Editing a minibinder against a DUF7053 protein

The target, a DUF7053 domain-containing protein from Dothideomycetes: MPVFSTTANLHHTTPLPPGVTFSSALTTLQNHDILIRLDPELAHYETLPSDEAMPNTKRYKVTDHMHTLPKGLWDTTVTFESQITNTDDGVEWVIKAPMGLVQQTTWKIVKTEDVEKDKEGAAQGVDQQGEDTRAKDKGEWCLVEDVEIKASRLLVGTVKGKCEENWRGIHARYVGHLKEVPPATA

The starting binder, 65 residues long: SLREEMLEDAREIARESDDPDEAIPAFRVIKYGALGRRGIFSRAEFERQLDEAIRLIERLFRERQ

The site includes the target's nonpolar Met66, Leu69, Pro98, Met99, Leu154 and Leu155, along with polar Thr68, Ser152 and Thr158 and charged Arg153, Lys162 and Glu165. The binder faces it with its first two helices. Val3, Phe4 and residues numbered above 65 are the target's; all others are the binder's.

Every structure and outcome here is computed, with no assay behind it. Each design is made from and compared with the reference, the best design so far.

Design 1. Does changing serine 17 to arginine and isoleucine 30 to valine reduce affinity?

Result: Yes, predicted affinity falls sharply, and no reliable pose emerges. In the reference, loop residue Ser17 rests on Met99, while Ile30 in helix 2 lies against Leu154 and Leu155. Arginine may be too bulky beside Met99, but the two edits cannot be separated here.

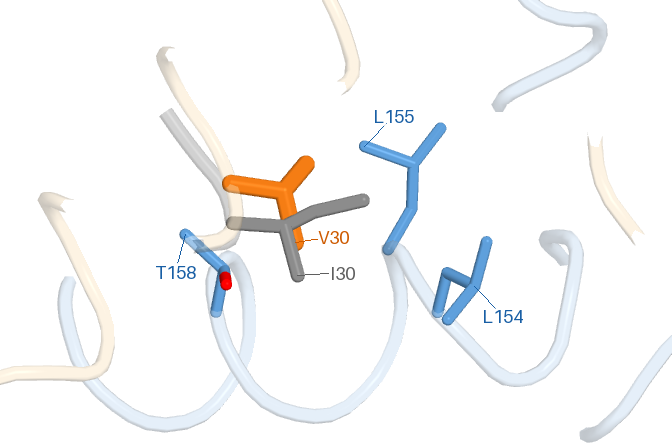
Isoleucine 30 to valine near Leu154, Leu155 and Thr158, with the old side chain gray, the new one orange and target residues blue. Dashes in these pictures mark polar contacts in a single prediction; only those that persist from model to model count as bonds in the text.

Design 2. Would aspartate 9 to asparagine with tyrosine 32 to phenylalanine hurt binding?

Result: Yes, it is predicted to hurt. Asn9 in helix 1 still touches Leu154, and Phe32 in helix 2 keeps Leu69 and Pro70 while adding Thr68. These contacts do not explain the loss, though removing a negative charge near Arg153 might.

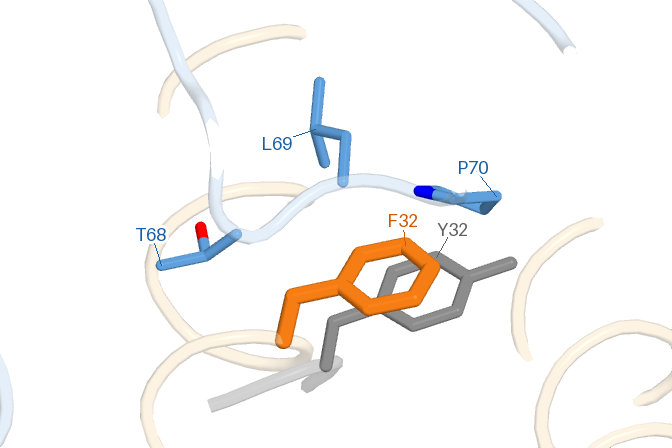
Tyrosine 32 to phenylalanine beside Thr68, Leu69 and Pro70.

Design 3. Is the effect of tyrosine 32 to phenylalanine with glycine 33 to aspartate positive, negative or null?

Result: Positive in the prediction, and this becomes the reference. Phe32 holds the same contacts as tyrosine. Gly33 only grazed Thr68, whereas Asp33 meets Thr158 and hydrogen-bonds to it. Val29 also reaches Leu69. The new bond is a plausible source of the gain, and aspartate's charge suits the nearby Lys162.

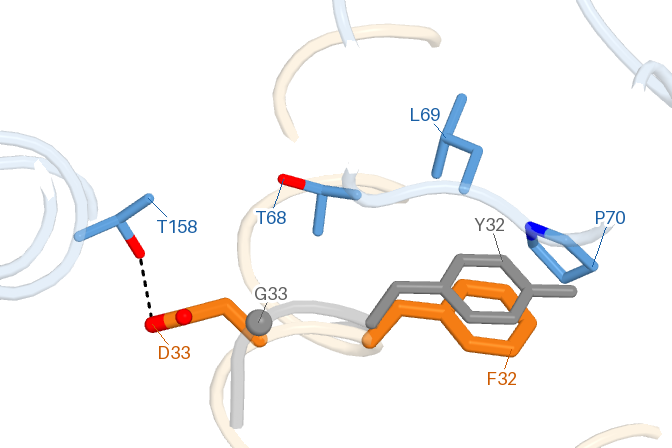
Tyrosine 32 to phenylalanine and glycine 33 to aspartate, with Thr68, Leu69, Pro70 and Thr158.

Design 4. Is binding lower or higher after aspartate 9 to arginine, isoleucine 13 to threonine, glutamate 22 to threonine and phenylalanine 32 to leucine?

Result: Much lower as modelled, with no dependable pose. In the reference, Asp9 forms a salt bridge with Arg153, which arginine would probably repel. Ile13 and Glu22 cover Met99, Glu22 also bonds to its backbone, and Phe32 covers Leu69 and Pro70. All three shrink, so the blame cannot be assigned.

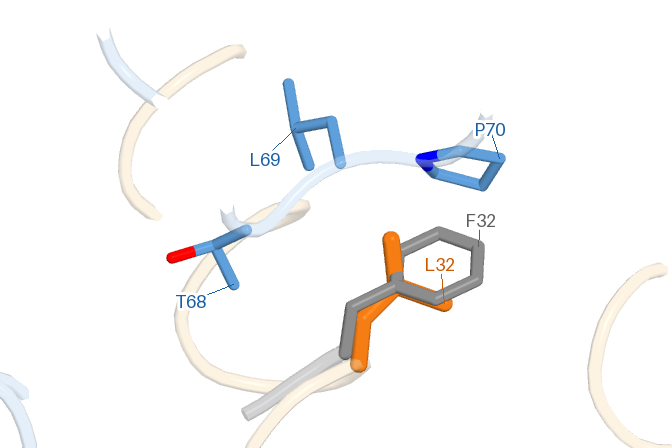
Phenylalanine 32 to leucine, overlaid on the reference pose beside Thr68, Leu69 and Pro70.

Design 5. Is it harmful or helpful to change phenylalanine 32 to tyrosine, aspartate 33 to proline, arginine 38 to histidine and glutamine 49 to valine?

Result: Very harmful, by prediction. Tyr32 keeps the ring's contacts, and positions 38 and 49 make no lasting contact before or after. Pro33 loses the hydrogen bond to Thr158, and Val29 leaves Leu69. Proline, which also tends to disrupt helices, is the likeliest cause.

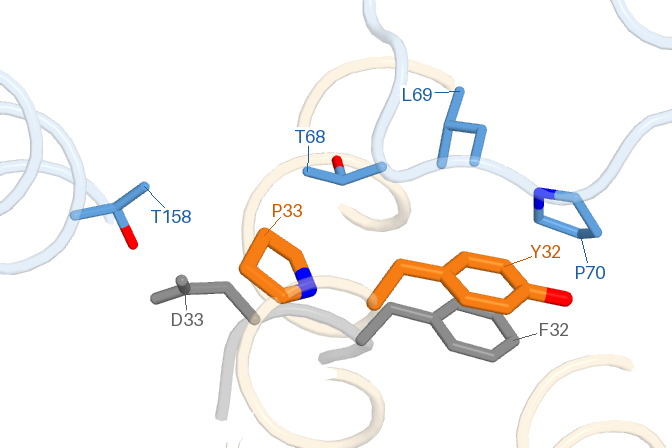
Phenylalanine 32 to tyrosine and aspartate 33 to proline, with Thr68, Leu69, Pro70 and Thr158.

Design 6. Does changing glutamate 16 to isoleucine, valine 29 to tyrosine, glycine 36 to lysine and phenylalanine 41 to tyrosine reduce affinity?

Result: No, predicted affinity rises, and all four edits enter the reference. Ile16 in helix 1 gives up a hydrogen bond to Ser152 but nestles against Met99, Ser152 and Leu155, a largely nonpolar patch. Tyr29 keeps Met66 and trades Leu69 for Thr68 and Thr158. Positions 36 and 41 have no stable contact, so the gain probably comes from 16, 29 or both. Elsewhere, Asp33 pairs with Lys162, Glu12 switches from Arg153 to Ser152, and Glu22 loses its backbone bond.

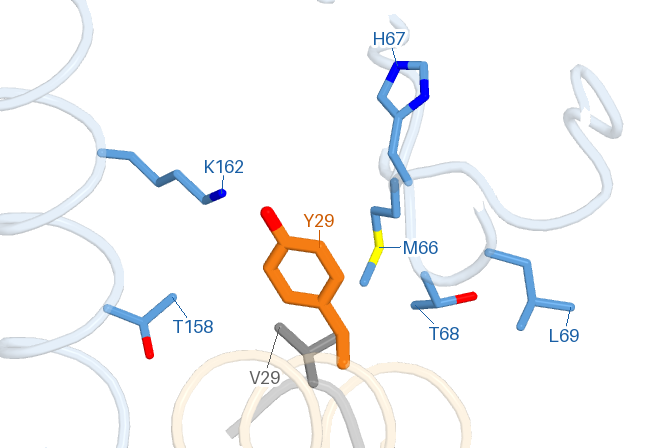
Valine 29 to tyrosine among Met66, Thr68, Leu69 and Thr158.

Design 7. Would arginine 15 to asparagine with isoleucine 16 to aspartate hurt binding?

Result: Yes, binding is expected to suffer. Arg15 lay against Val3, while Asn15 only brushes Val3 and Phe4. Asp16 keeps Ser152 but loses Met99 and Leu155, and Ile13 slips off Leu154. Polar contacts gained elsewhere, including Glu12 with Arg153, apparently cannot replace this packing.

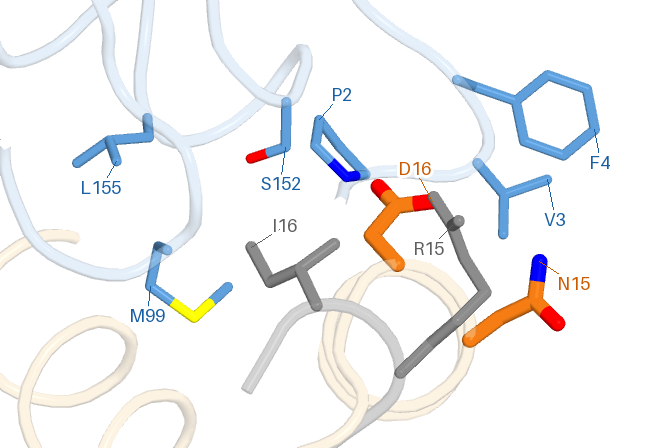
Arginine 15 to asparagine and isoleucine 16 to aspartate, with Val3, Phe4, Met99, Ser152 and Leu155.

Design 8. Is the effect of glutamate 12 to aspartate, glutamate 22 to tryptophan, tyrosine 29 to tryptophan and isoleucine 30 to histidine positive, negative or null?

Result: Strongly negative, as computed. The shorter Asp12 loses its bond to Ser152. Trp22 adds Met66 and Val78, Trp29 shifts from Met66 and Thr68 toward Val159 and Lys162, and His30 bonds to Thr158 and the Leu154 backbone. Yet Ile16 loses Ser152 and Leu155, suggesting that the bulky rings gain contacts by displacing helix 1.

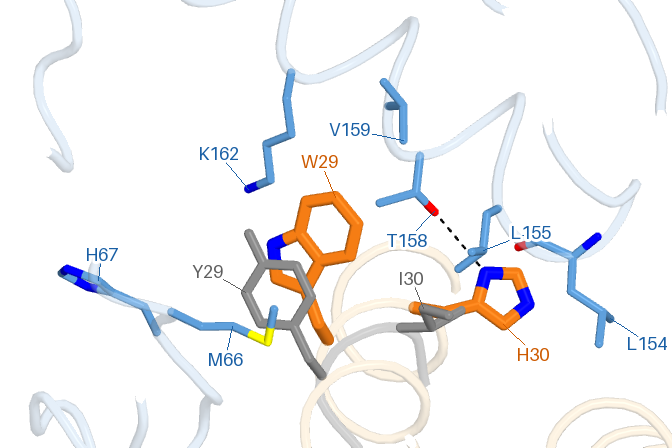
Tyrosine 29 to tryptophan and isoleucine 30 to histidine, with Met66, Leu154, Thr158, Val159 and Lys162.

Design 9. Is binding lower or higher after glutamate 8 to arginine and arginine 37 to lysine?

Result: Neither; it is predicted to be essentially the same, so the reference stays. Position 8 loses only a glancing contact with Arg153. Arg37 paired with Glu165 but sat near the like-charged Lys162, whereas Lys37 merely skims Gly157, Thr158 and Gly161. Losing an attraction and a repulsion together may cancel out.

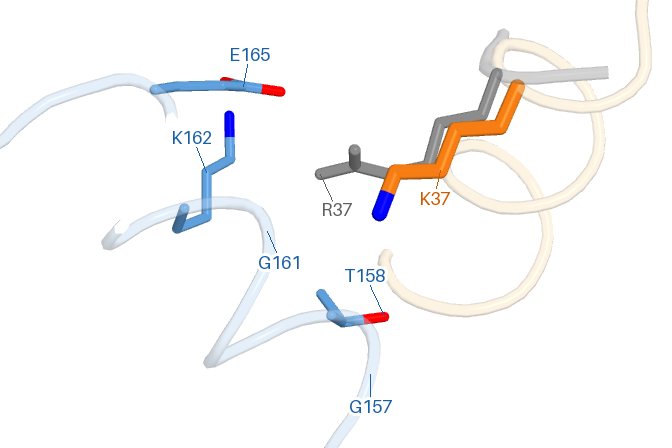
Arginine 37 to lysine near Gly157, Thr158, Gly161, Lys162 and Glu165.

Design 10. Is changing glutamate 8 to aspartate and glutamate 22 to aspartate harmful or helpful?

Result: Harmful in the model. Position 8 remains marginal, but Asp22 in helix 2 no longer reaches Pro98 or Met99. Since the charge is unchanged, glutamate's extra length seems to be what matters.

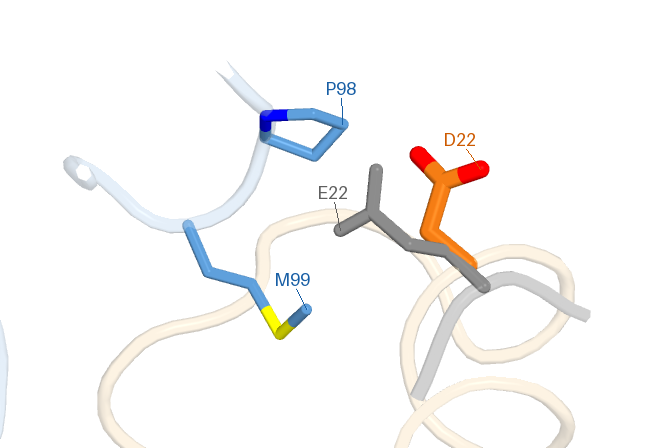
Glutamate 22 to aspartate beside Pro98 and Met99.

Design 11. Does changing aspartate 9 to asparagine, glutamate 12 to threonine, isoleucine 16 to methionine and aspartate 33 to methionine reduce affinity?

Result: Yes, computed affinity drops steeply, and the pose becomes uncertain. The edits remove the acids that engaged Arg153, Ser152 and Lys162, and replace the isoleucine against Met99 and Leu155. Any of these changes could contribute.

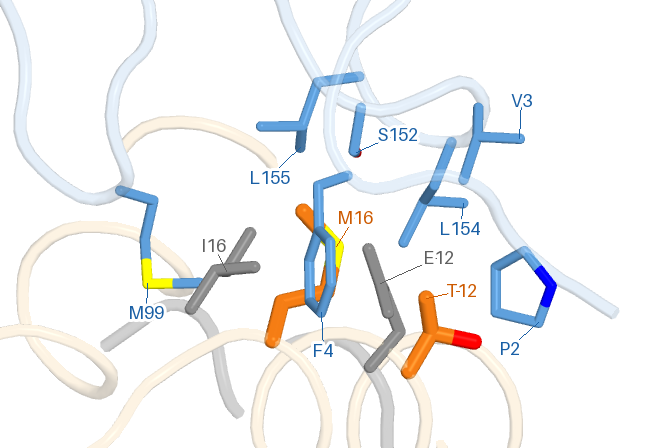
Isoleucine 16 to methionine and glutamate 12 to threonine, with Met99, Ser152, Leu154 and Leu155.

Design 12. Would isoleucine 16 to valine, glutamate 22 to methionine, tyrosine 29 to phenylalanine and arginine 37 to alanine hurt binding?

Result: Yes, it is predicted to hurt badly. The smaller Val16 retains only Met99, Met22 leaves Pro98 and Met99 for Val78, and Ala37 loses Glu165. Phe29 keeps the ring's contacts and also touches His67 and Lys162, so positions 16 and 22 are the stronger suspects.

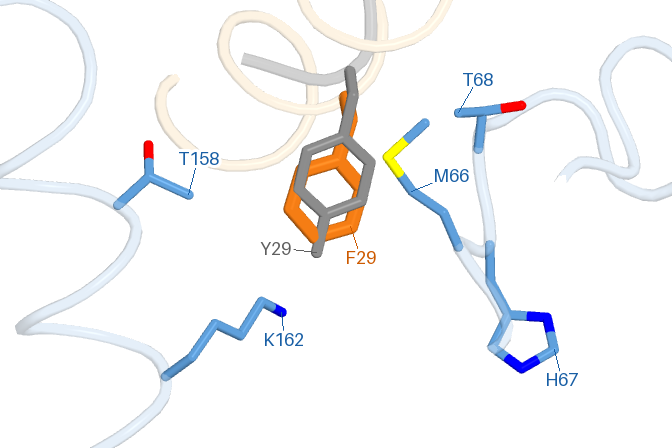
Tyrosine 29 to phenylalanine among Met66, His67, Thr68, Thr158 and Lys162.

Design 13. Is the effect of isoleucine 30 to valine with arginine 43 to glutamine positive, negative or null?

Result: Positive as modelled, giving a new reference. Val30 still rests on Leu154, position 43 in helix 3 stays off the interface, and Phe32 picks up Thr68. The contacts explain little of the gain. Valine's acceptance here suggests that Arg17 was the trouble in design 1, although the surrounding sequence differs.

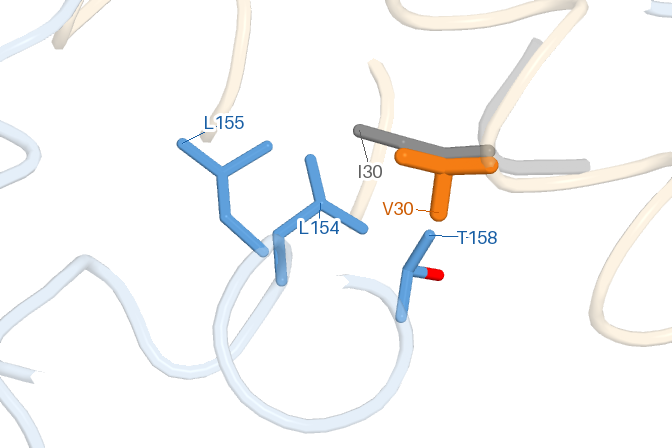
Isoleucine 30 to valine beside Leu154, Leu155 and Thr158.

Design 14. Is binding lower or higher after isoleucine 16 to leucine and glutamate 22 to alanine?

Result: Far lower, in the prediction. Leu16 holds Met99 but loses Ser152 and Leu155, so shape may matter as much as hydrophobicity. Ala22 cannot reach Pro98 or Met99. Along helix 2, Pro25 also loses Thr76, Arg28 loses Trp74 and Tyr29 loses Lys162.

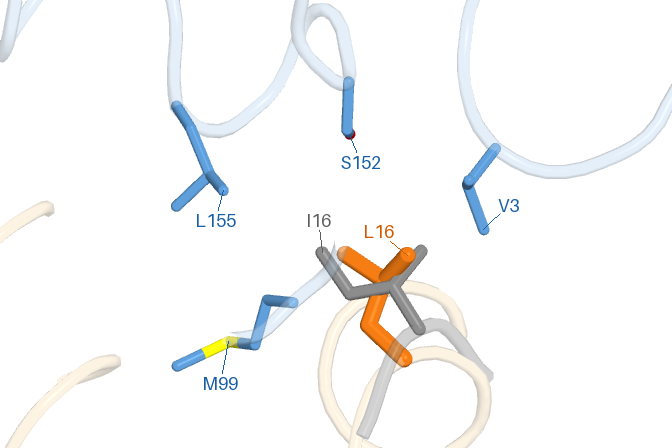
Isoleucine 16 to leucine near Val3, Met99, Ser152 and Leu155.

Design 15. Is changing isoleucine 16 to glutamine and tyrosine 29 to phenylalanine harmful or helpful?

Result: Harmful, as computed. Gln16 hydrogen-bonds to Ser152, as the original glutamate did, but abandons Met99 and Leu155. Phe29 loses His67 and Thr68. Glu12 regains Arg153 and Glu22 its backbone bond, yet polar contacts again seem a poor exchange for packing.

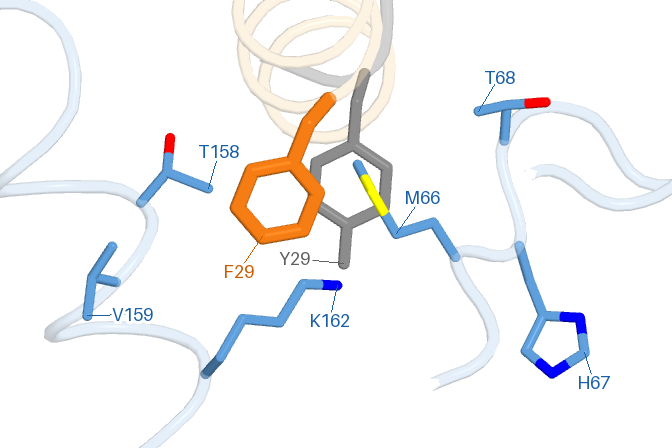
Tyrosine 29 to phenylalanine with Met66, His67, Thr68, Thr158 and Lys162.

The best overall is design 13, which carries the edits of designs 3 and 6 as well as its own and is predicted to bind far better than the start: SLREEMLEDAREIARISDDPDEAIPAFRYVKFDALKRRGIYSQAEFERQLDEAIRLIERLFRERQ

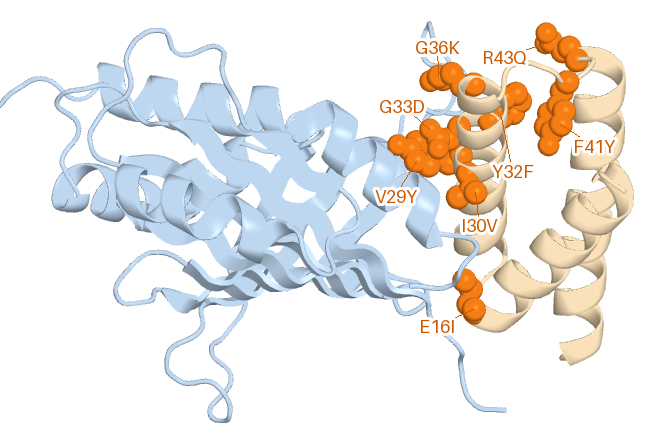
The final complex, with the target pale blue, the binder pale orange and side chains that differ from the start as orange spheres.

Because the edits came in groups, the lessons for single positions are inferences. The predictions favor a nonpolar core around the target's Met99, Leu154 and Leu155, built from Ile13, Ile16, Ala26 and Val30, with a small Ser17 alongside. Isoleucine best fits position 16, and position 22 appears to need glutamate's reach to Pro98 and Met99. Along helix 2, they favor Tyr29 spanning Met66, Thr68 and Thr158, and an aromatic ring at 32 against Leu69. Around this core they favor acids: Asp9 for Arg153, Glu12 for Ser152, and Asp33 for Thr158 and Lys162. Positions 8 and 37 look more forgiving.

The predictions argue against removing those acids, placing a polar residue at 16, shortening 22, putting arginine at 17 or proline at 33, and crowding 22, 29 and 30 with large rings all at once.